Interviewer: The binder covers a largely hydrophobic surface of helices and loops on a methyltransferase type 12 domain-containing protein.

The target sequence is: MNDIVRLSEDRVAYFDHDSTAVHAVSPVVNIVRSLLGSPTSVNLLDVGGGNGTFLDTMLNSMPESRGTIVEMSPAMAGKNASRHNKVVVCDNYLDWANRKLDSDERFDVIFFNFVLHHFVGDSWGSSVELQRKALEVSKSLLKENGVIVVYEIHYNGGVFDEITSKIIYGVSSSRILAPVAKIMGSNTAGFGVCFHSEPFWIDLFCKQGLVCKKEYVIMKGVFRGVLPKIHKFLLNIKSMNYKIHFIGSE

The starting 69-residue minibinder is: SEFDENDKKLIKILKEMMEENGVYLDDKEIEVVYKNIKKGALKYGYPLDEETFREIVMEMLAEIYAKFN

Folding the sequences together gives this model.
Amino acid sequence: MNDIVRLSEDRVAYFDHDSTAVHAVSPVVNIVRSLLGSPTSVNLLDVGGGNGTFLDTMLNSMPESRGTIVEMSPAMAGKNASRHNKVVVCDNYLDWANRKLDSDERFDVIFFNFVLHHFVGDSWGSSVELQRKALEVSKSLLKENGVIVVYEIHYNGGVFDEITSKIIYGVSSSRILAPVAKIMGSNTAGFGVCFHSEPFWIDLFCKQGLVCKKEYVIMKGVFRGVLPKIHKFLLNIKSMNYKIHFIGSE
Amino acid sequence: SEFDENDKKLIKILKEMMEENGVYLDDKEIEVVYKNIKKGALKYGYPLDEETFREIVMEMLAEIYAKFN
């Protein structure tokens, strides 16, 4: 269960990334319309959609459409504005999605905006398995020709591409470092995040039968910190990118 | 070998500290991380004795923890 991790990340990650995701709405709408054949209306699902700002912006651009937000944090889910064409669900996505398969409802577009890295388990490997399960069930919730839209920060390490992912997961979930961080003024819980390189994500998508139909580059990132050059050396970061992948069935 | 006896000592310390913090890398991955830390330490004038190396690694781990938590 990652309810507490989502609440902690709401203080930092979702606030910063909500603004970034909203700025991508125009190119996302254009690409979605192109991929779906310019439909009159679409059914949208926003996984981890927070306070609803991204989905509301999408629906303002597509007024004949409707959407669902599945958000684990009651505080964030509760910040959603009331809207006749939006349903807000406060739930764990994997649990909700597996139950949703029993219904006839399917989606034209499923969004993961800075969300998949929050699917974490007891280990790096179990975190990857949770991410795989999220993609698998989401594929089953798509309509014919539907797409999953994955917006993530990629930490690319070259030949040893997942060193960065494993270090970030291990350290961010460390119970040993939590007491030291508390003494230094941090009060985070240390539940972890599991980022990946771009090639790792592409391989994970392909293993679910999902192929990239379009990509959109938002920006190249620069890793900053108190000891920025030494951090980069430990983390093995060769490049850092913000990208959106539009993936679907062949 | 490209690693002297001091390198081999520090690689062992690195692996132990990483595993204590839940980071499990294979031997080739640990060697890459070690080479990266050594390059950075030399660039910034840090000596590579065991005590200084442990301090560098702990500071890096703590700062990464704070950045992602």
């Amino acid at each position: 269960m990652n309810d507490i991790v989502r609440l902690s990340e709401d203080r930092v990650a979702y606030f910063d990334h909500d603004s970034t995701a909203v700025h991508a709405v125009s190119p996302v709408v254009n690409i979605v319309r192109s991929l779906l054949g310019s439909p009159t209306s679409v059914n949208l699902l926003d996984v981890g959609g927070g306070n609803g700002t991204f989905l509301d912006t999408m629906l303002n651009s597509m007024p004949e459409s409707r959407g669902t937000i599945v958000e684990m944090s009651p505080a964030m889910a509760g910040k959603n504005a009331s809207r006749h064409n939006k349903v807000v669900v406060c739930d764990n996505y994997l649990d909700w999605a597996n139950r949703k398969l029993d219904s006839d409802e399917r989606f034209d577009v499923i969004f993961f905006n800075f969300v998949l890295h929050h699917f974490v388990g007891d280990s790096w490997g179990s975190s990857v398995e949770l991410q795989r399960k999220a993609l698998e069930v989401s594929k089953s919730l798509l309509k014919e020709n539907g797409v999953i839209v994955v917006y993530e920060i990629h930490y690319n390490g070259g030949v040893f591409d997942e060193i960065t992912s494993k270090i970030i997961y291990g350290v961010s979930s460390s119970r040993i470092l939590a007491p030291v961080a508390k003494i230094m003024g941090s009060n985070t819980a240390g539940f972890g995040v599991c980022f990946h390189s771009e090639p790792f994500w592409i391989d994970l998508f392909c293993k679910q039968g999902l192929v990239c139909k379009k990509e959109y580059v938002i920006m190249k990132g620069v890793f900053r910190g108190v000891l920025p050059k030494i951090h980069k050396f430990l983390l093995n970061i060769k490049s850092m990118n913000y990208k959106i992948h539009f993936i679907g069935s062949e | 070998s490209e690693f002297d006896e001091n390198d081999k000592k520090l690689i062992k310390i690195l692996k132990e500290m990483m595993e204590e913090n839940g980071v499990y890398l294979d031997d080739k991955e640990i060697e890459v991380v070690y080479k990266n830390i050594k390059k950075g330490a030399l660039k910034y004038g840090y000596p590579l004795d065991e005590e200084t190396f442990r301090e560098i690694v702990m500071e890096m781990l703590a700062e990464i923890y704070a950045k992602f938590n």

How do they meet?

Designer: All structures and outcomes here are computed, so every verdict on binding is a prediction, not a measurement. Binder helix 2 lies against target Phe160, Ile163 and Leu234, while helix 3 reaches target Tyr155, Val171 and Phe195. Residues numbered up to 69 are the binder's unless I say otherwise; higher numbers are the target's.

Interviewer: What does the first step, M60G+K67A, do?

Designer: It scores above the start and becomes the parent sequence for subsequent mutations. In helix 3, Gly60 gives up most of methionine's packing against Ile230 and Leu234, and Ala67 loses lysine's contacts with Phe223 and the Arg224 backbone. These losses don't explain the gain.

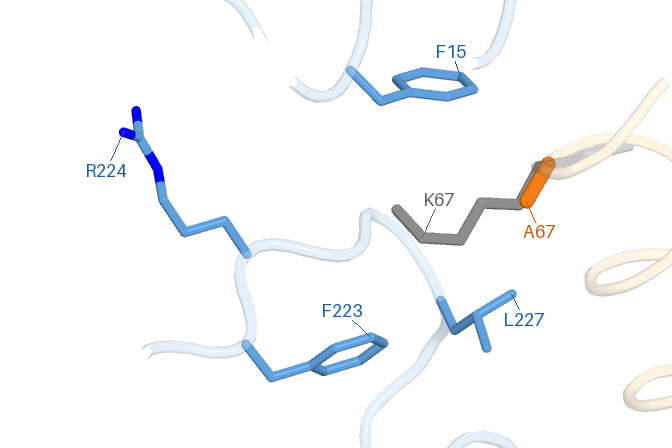
K67A near target Phe223 and Arg224, with the old side chain gray, the new one orange and target residues blue. The close-ups each come from a single predicted structure, whose polar contacts are dashed; some don't hold up in repeat predictions, and the text doesn't count them.

Interviewer: And G22E+K28A+E29F?

Designer: It ranks lower, so the parent sequence stays. Loop residue Glu22 gains a hydrogen bond to the Arg175 backbone, but in helix 2, Ala28 only grazes Phe160 and Phe29 cannot keep glutamate's salt bridge to Lys166. The losses may outweigh the new bond.

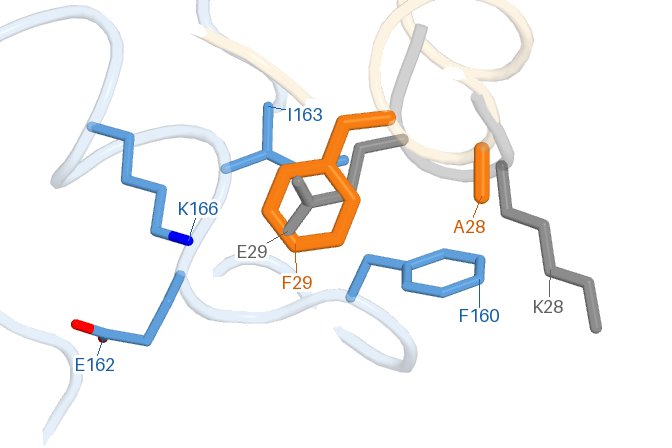
E29F+K28A beside target Phe160, Ile163 and Lys166.

Interviewer: How about Y44F+Y65V+F68V?

Designer: Predicted affinity decreases. Phe68 nestles among Tyr155, Ile168, Val193 and Phe195, whereas valine reaches only Ile168, probably underfilling that pocket. Val65 also loses tyrosine's hydrogen bonds to the target backbone, and Phe44 trades Ile230 for Phe233.

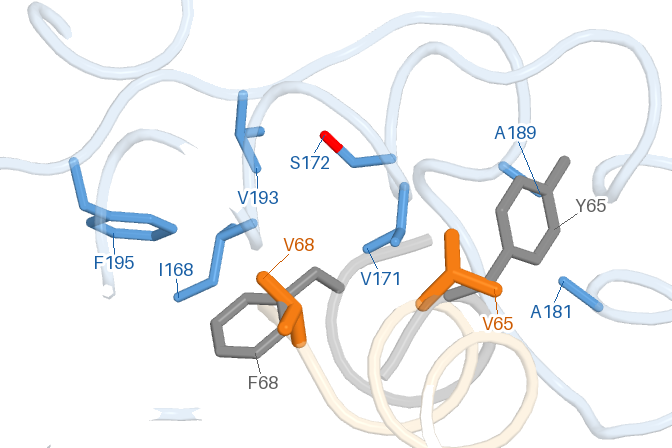
Y65V+F68V with target Ile168, Val171, Val193 and Phe195.

Interviewer: What happens with N36S+I56E+A62P+F68Q?

Designer: It scores far below the parent sequence, with no reliable placement on the target. Ile56, previously against Ile230, and Phe68 both turn polar, and proline may disrupt helix 3. Any of these could contribute.

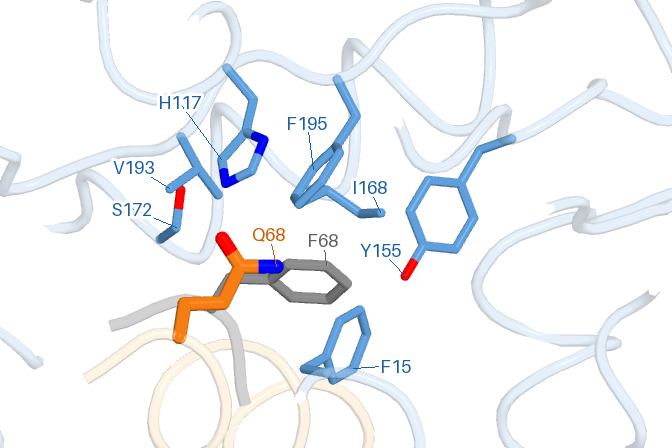
F68Q with target Tyr155, Ile168, Val193 and Phe195.

Interviewer: And M18L+V23E+L25V+N69D?

Designer: This ranks far lower, and its binding position is uncertain. Met18 and loop residues Val23 and Leu25 originally gather around Ile167, where a charged glutamate probably fits poorly. Asn69's hydrogen bond to the Ser172 backbone may also suffer.

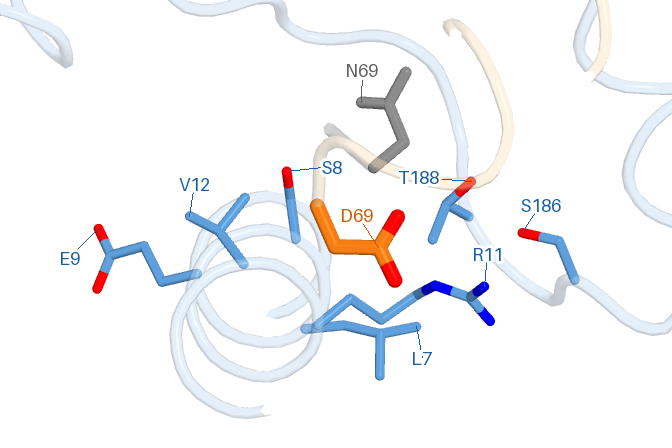
N69D, laid onto the earlier design's pose, near target Arg11, Ser186 and Thr188.

Interviewer: What about E55Y+I56E+L61K+N69H?

Designer: It is predicted to be strongly deleterious, with no dependable bound arrangement. I56E again puts a charge where isoleucine meets hydrophobic Ile230, a plausible cost, though never isolated.

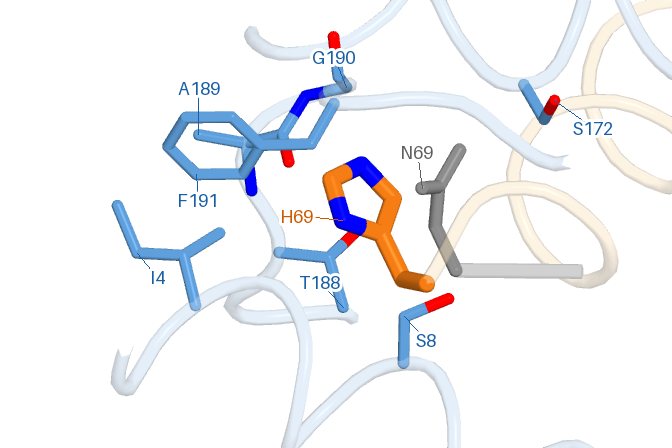
N69H near target Ser172, Thr188 and Gly190.

Interviewer: How does E29L+Y46M+F68Y fare?

Designer: It scores below the parent sequence. Tyr68 keeps the pocket contacts and adds a hydrogen bond to Tyr155, and loop residue Met46 still meets Ile230. Leu29 forfeits the Lys166 salt bridge, which may be the cost.

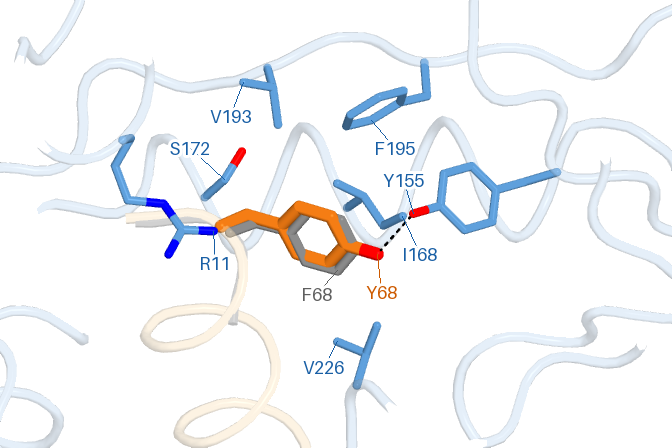
F68Y among target Tyr155, Ile168, Val193 and Phe195.

Interviewer: And V23K+E63V?

Designer: Predicted affinity decreases. Val23 rests on Ile167 and Gly170, but lysine finds no lasting partner. Val63 retains glutamate's contacts with Leu227 and Pro228, so the lost nonpolar packing in the loop seems the likelier cause.

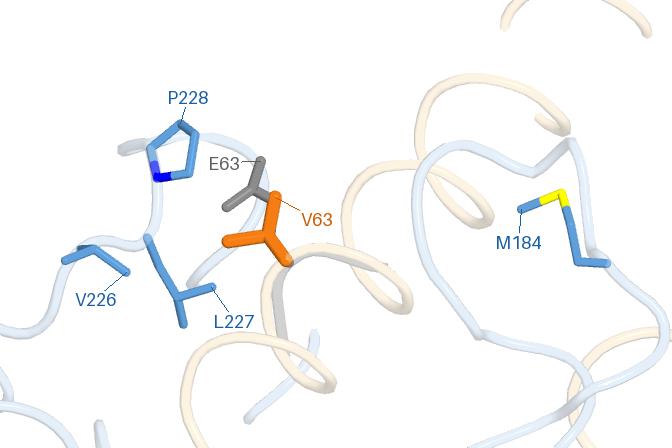
E63V beside target Leu227 and Pro228.

Interviewer: What comes of E29W+E63Y+A66D?

Designer: It ranks far lower, and the complex is too uncertain to read new contacts. Tryptophan cannot form Glu29's salt bridge, but the effects of a ring at 63 or a charge at 66 remain unresolved.

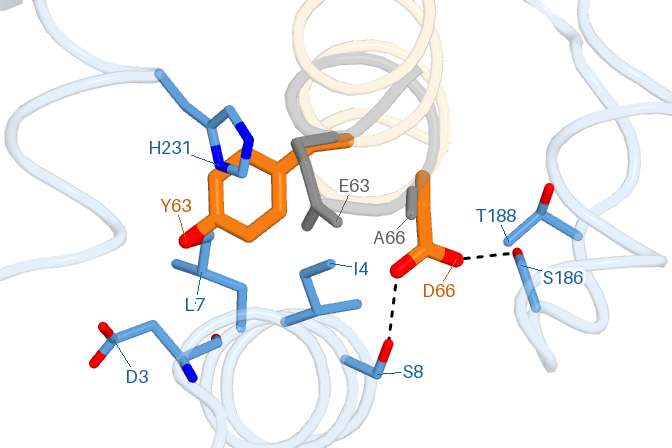
E63Y+A66D with target Leu7, Ser186, Thr188 and His231.

Interviewer: And the step M18L+N36S+A67E?

Designer: It is predicted to be deleterious. Leu18 in helix 1 loses methionine's contact with Ile167. The shorter Ser36 hydrogen-bonds to the Phe233 backbone instead of Asn236, and Glu67 picks up Gly225. Val33 also leaves Leu234, so reduced hydrophobic packing may be responsible.

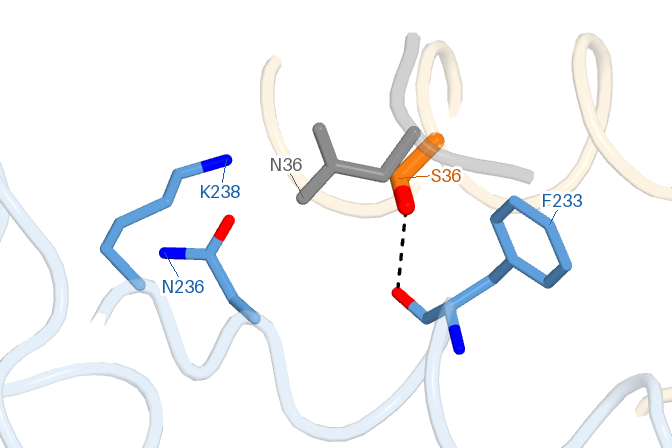
N36S near target Phe233 and Asn236.

Interviewer: What does V32S+F68I do?

Designer: The pair scores below the parent sequence. Ser32 keeps Phe160 but loses Ile163, and Ile68, like valine earlier, reaches only Ile168. A branched aliphatic side chain seems a poor substitute for the ring, although both mutations remove packing.

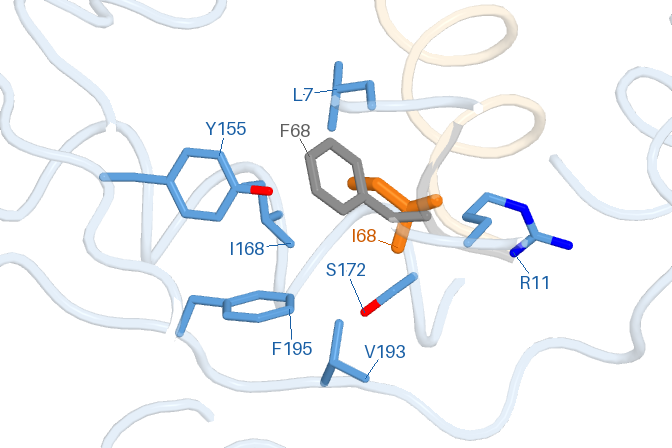
F68I with target Tyr155, Ile168, Val193 and Phe195.

Interviewer: How about I37V+L61I+A62D+F68Y?

Designer: Predicted affinity increases, and all four mutations enter the parent sequence. Val37 keeps Leu234, Ile61 settles against Val171, which leucine only brushes, and Tyr68 hydrogen-bonds to Tyr155. Asp62 loses alanine's contacts with Val180 and Met184. The closer packing and hydroxyl bond may help, but F68Y also appears in a lower-ranking step, so it can't take sole credit.

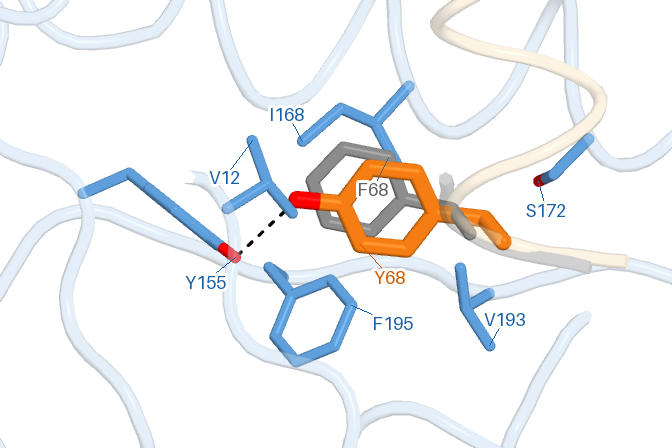
F68Y surrounded by target Tyr155, Ile168, Val193 and Phe195.

Interviewer: And E63R+Y65F+A66E?

Designer: It ranks higher and becomes the parent sequence. Arg63 exchanges glutamate's hydrogen bonds with His231 for packing against Leu227 and Pro228. The ring at 65 moves from Val171 and Leu177 to Arg175 and Ile176, while Glu66 has no consistent partner. Ala67 now meets target Asp10 and Tyr68 leans on Tyr155, suggesting that helix 3 sits more favorably.

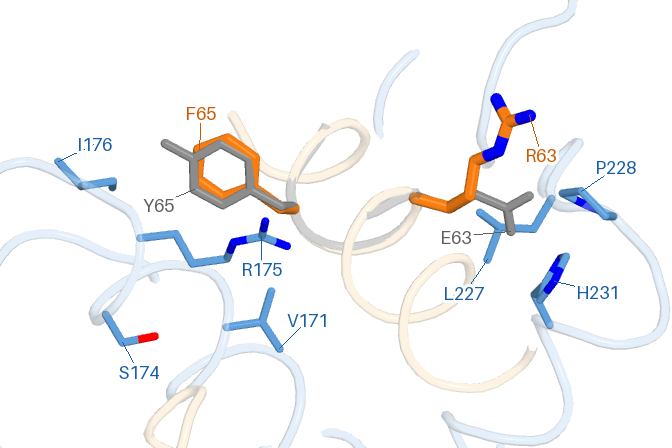
Y65F+E63R with target Arg175, Ile176, Leu227, Pro228 and His231.

Interviewer: What happens with G22E+E29D+V32Y?

Designer: Predicted affinity decreases sharply. Asp29 keeps the charge but loses Lys166 and Phe160, perhaps because it is too short. Bulky Tyr32 leaves Phe160 for Asn236, and Glu22 only skims the target. A salt bridge that the parent sequence now makes, from Asp62 to Arg175, also disappears.

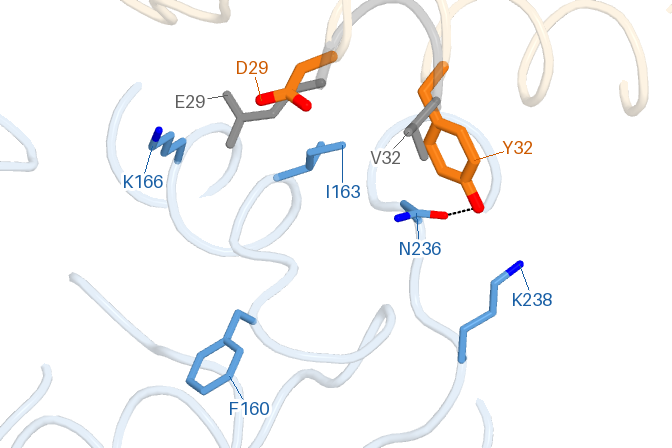
V32Y+E29D near target Phe160, Ile163, Lys166 and Asn236.

Interviewer: And M18L+Y44Q+I64V+Y68F?

Designer: That combination ranks lower. Phe68 still fills the pocket but lacks the hydroxyl that bonds to Tyr155, and the smaller Val64 loses Leu234. Gln44 shifts from Lys229 to Ile230, and Leu18 loses already faint contacts. Several small losses may add up.

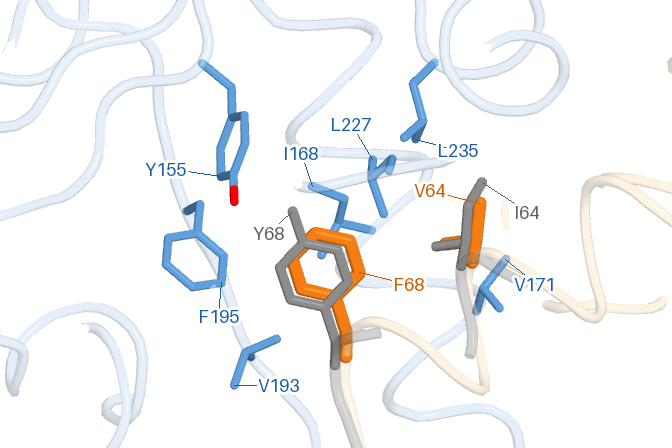
Y68F+I64V among target Tyr155, Val171, Phe195 and Leu235.

Interviewer: How does F65Y+Y68R compare?

Designer: It scores far below the parent sequence. Of tyrosine's partners, Arg68 retains only Val193, probably because a flexible, charged side chain suits this hydrophobic pocket poorly. Tyr65 also abandons Arg175 and Ile176 for Val171.

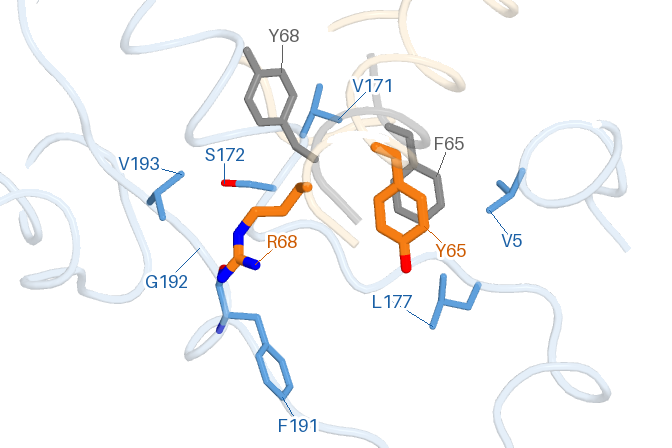
Y68R+F65Y near target Val171, Leu177 and Val193.

Interviewer: What about N21S+V37K?

Designer: The pair is predicted to be strongly deleterious. Ser21 in helix 1 loses the hydrogen bond from Asn21's backbone to Ser174. Lys37 bonds to the Ile230 backbone but gives up valine's nonpolar contact with Leu234, plausibly a poor trade. The salt bridge between Asp62 and Arg175 goes too.

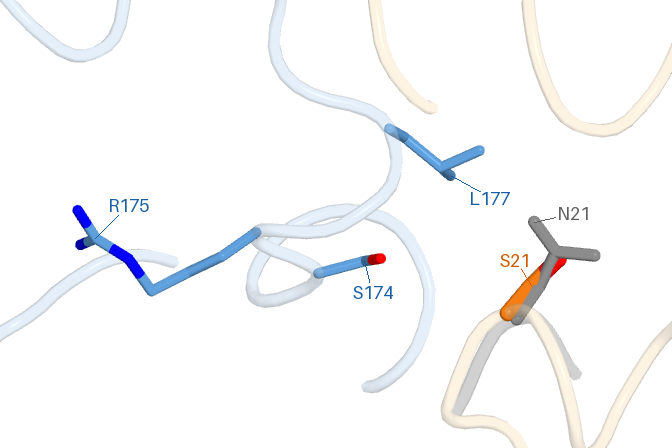
N21S beside target Ser174, Arg175 and Leu177.

Interviewer: Which design ranks highest overall?

Designer: The one carrying I37V+M60G+L61I+A62D+E63R+Y65F+A66E+K67A+F68Y. It scores far above the start, with a confidently predicted interface.

Its sequence is: SEFDENDKKLIKILKEMMEENGVYLDDKEIEVVYKNVKKGALKYGYPLDEETFREIVMEGIDRIFEAYN

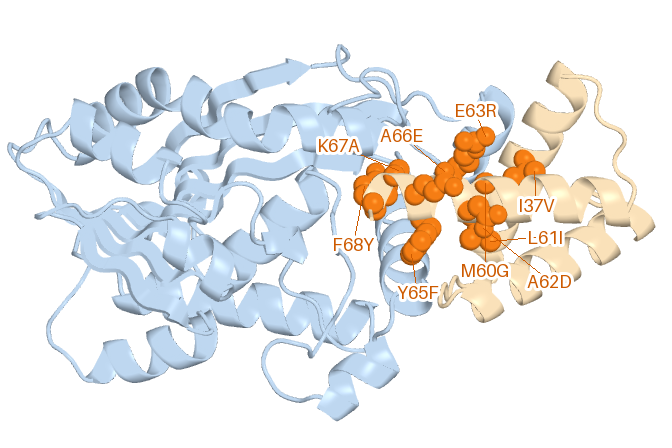
The final complex, with the target pale blue, the binder pale orange and side chains that differ from the start as orange spheres.

Interviewer: So what does this target want from a binder?

Designer: Every step combines mutations, so individual preferences are inferences. The predictions favor an aromatic ring at binder position 68, in the target pocket of Tyr155, Ile168, Val193 and Phe195, with tyrosine adding a hydrogen bond. They favor glutamate at 29, long enough to reach target Lys166. Nonpolar Val23, Leu25, Val32, Val37 and Ile64 cover the target's Phe160, Ile163, Ile167 and Leu234. On helix 3, the favored combination sets Ile61, Asp62 and Phe65 around target Arg175, with small residues at 60 and 67.

The predictions disfavor designs with a nonaromatic residue at 68, a replacement for Glu29, serine or tyrosine at 32, or a charge at the hydrophobic positions 23, 37 and 56.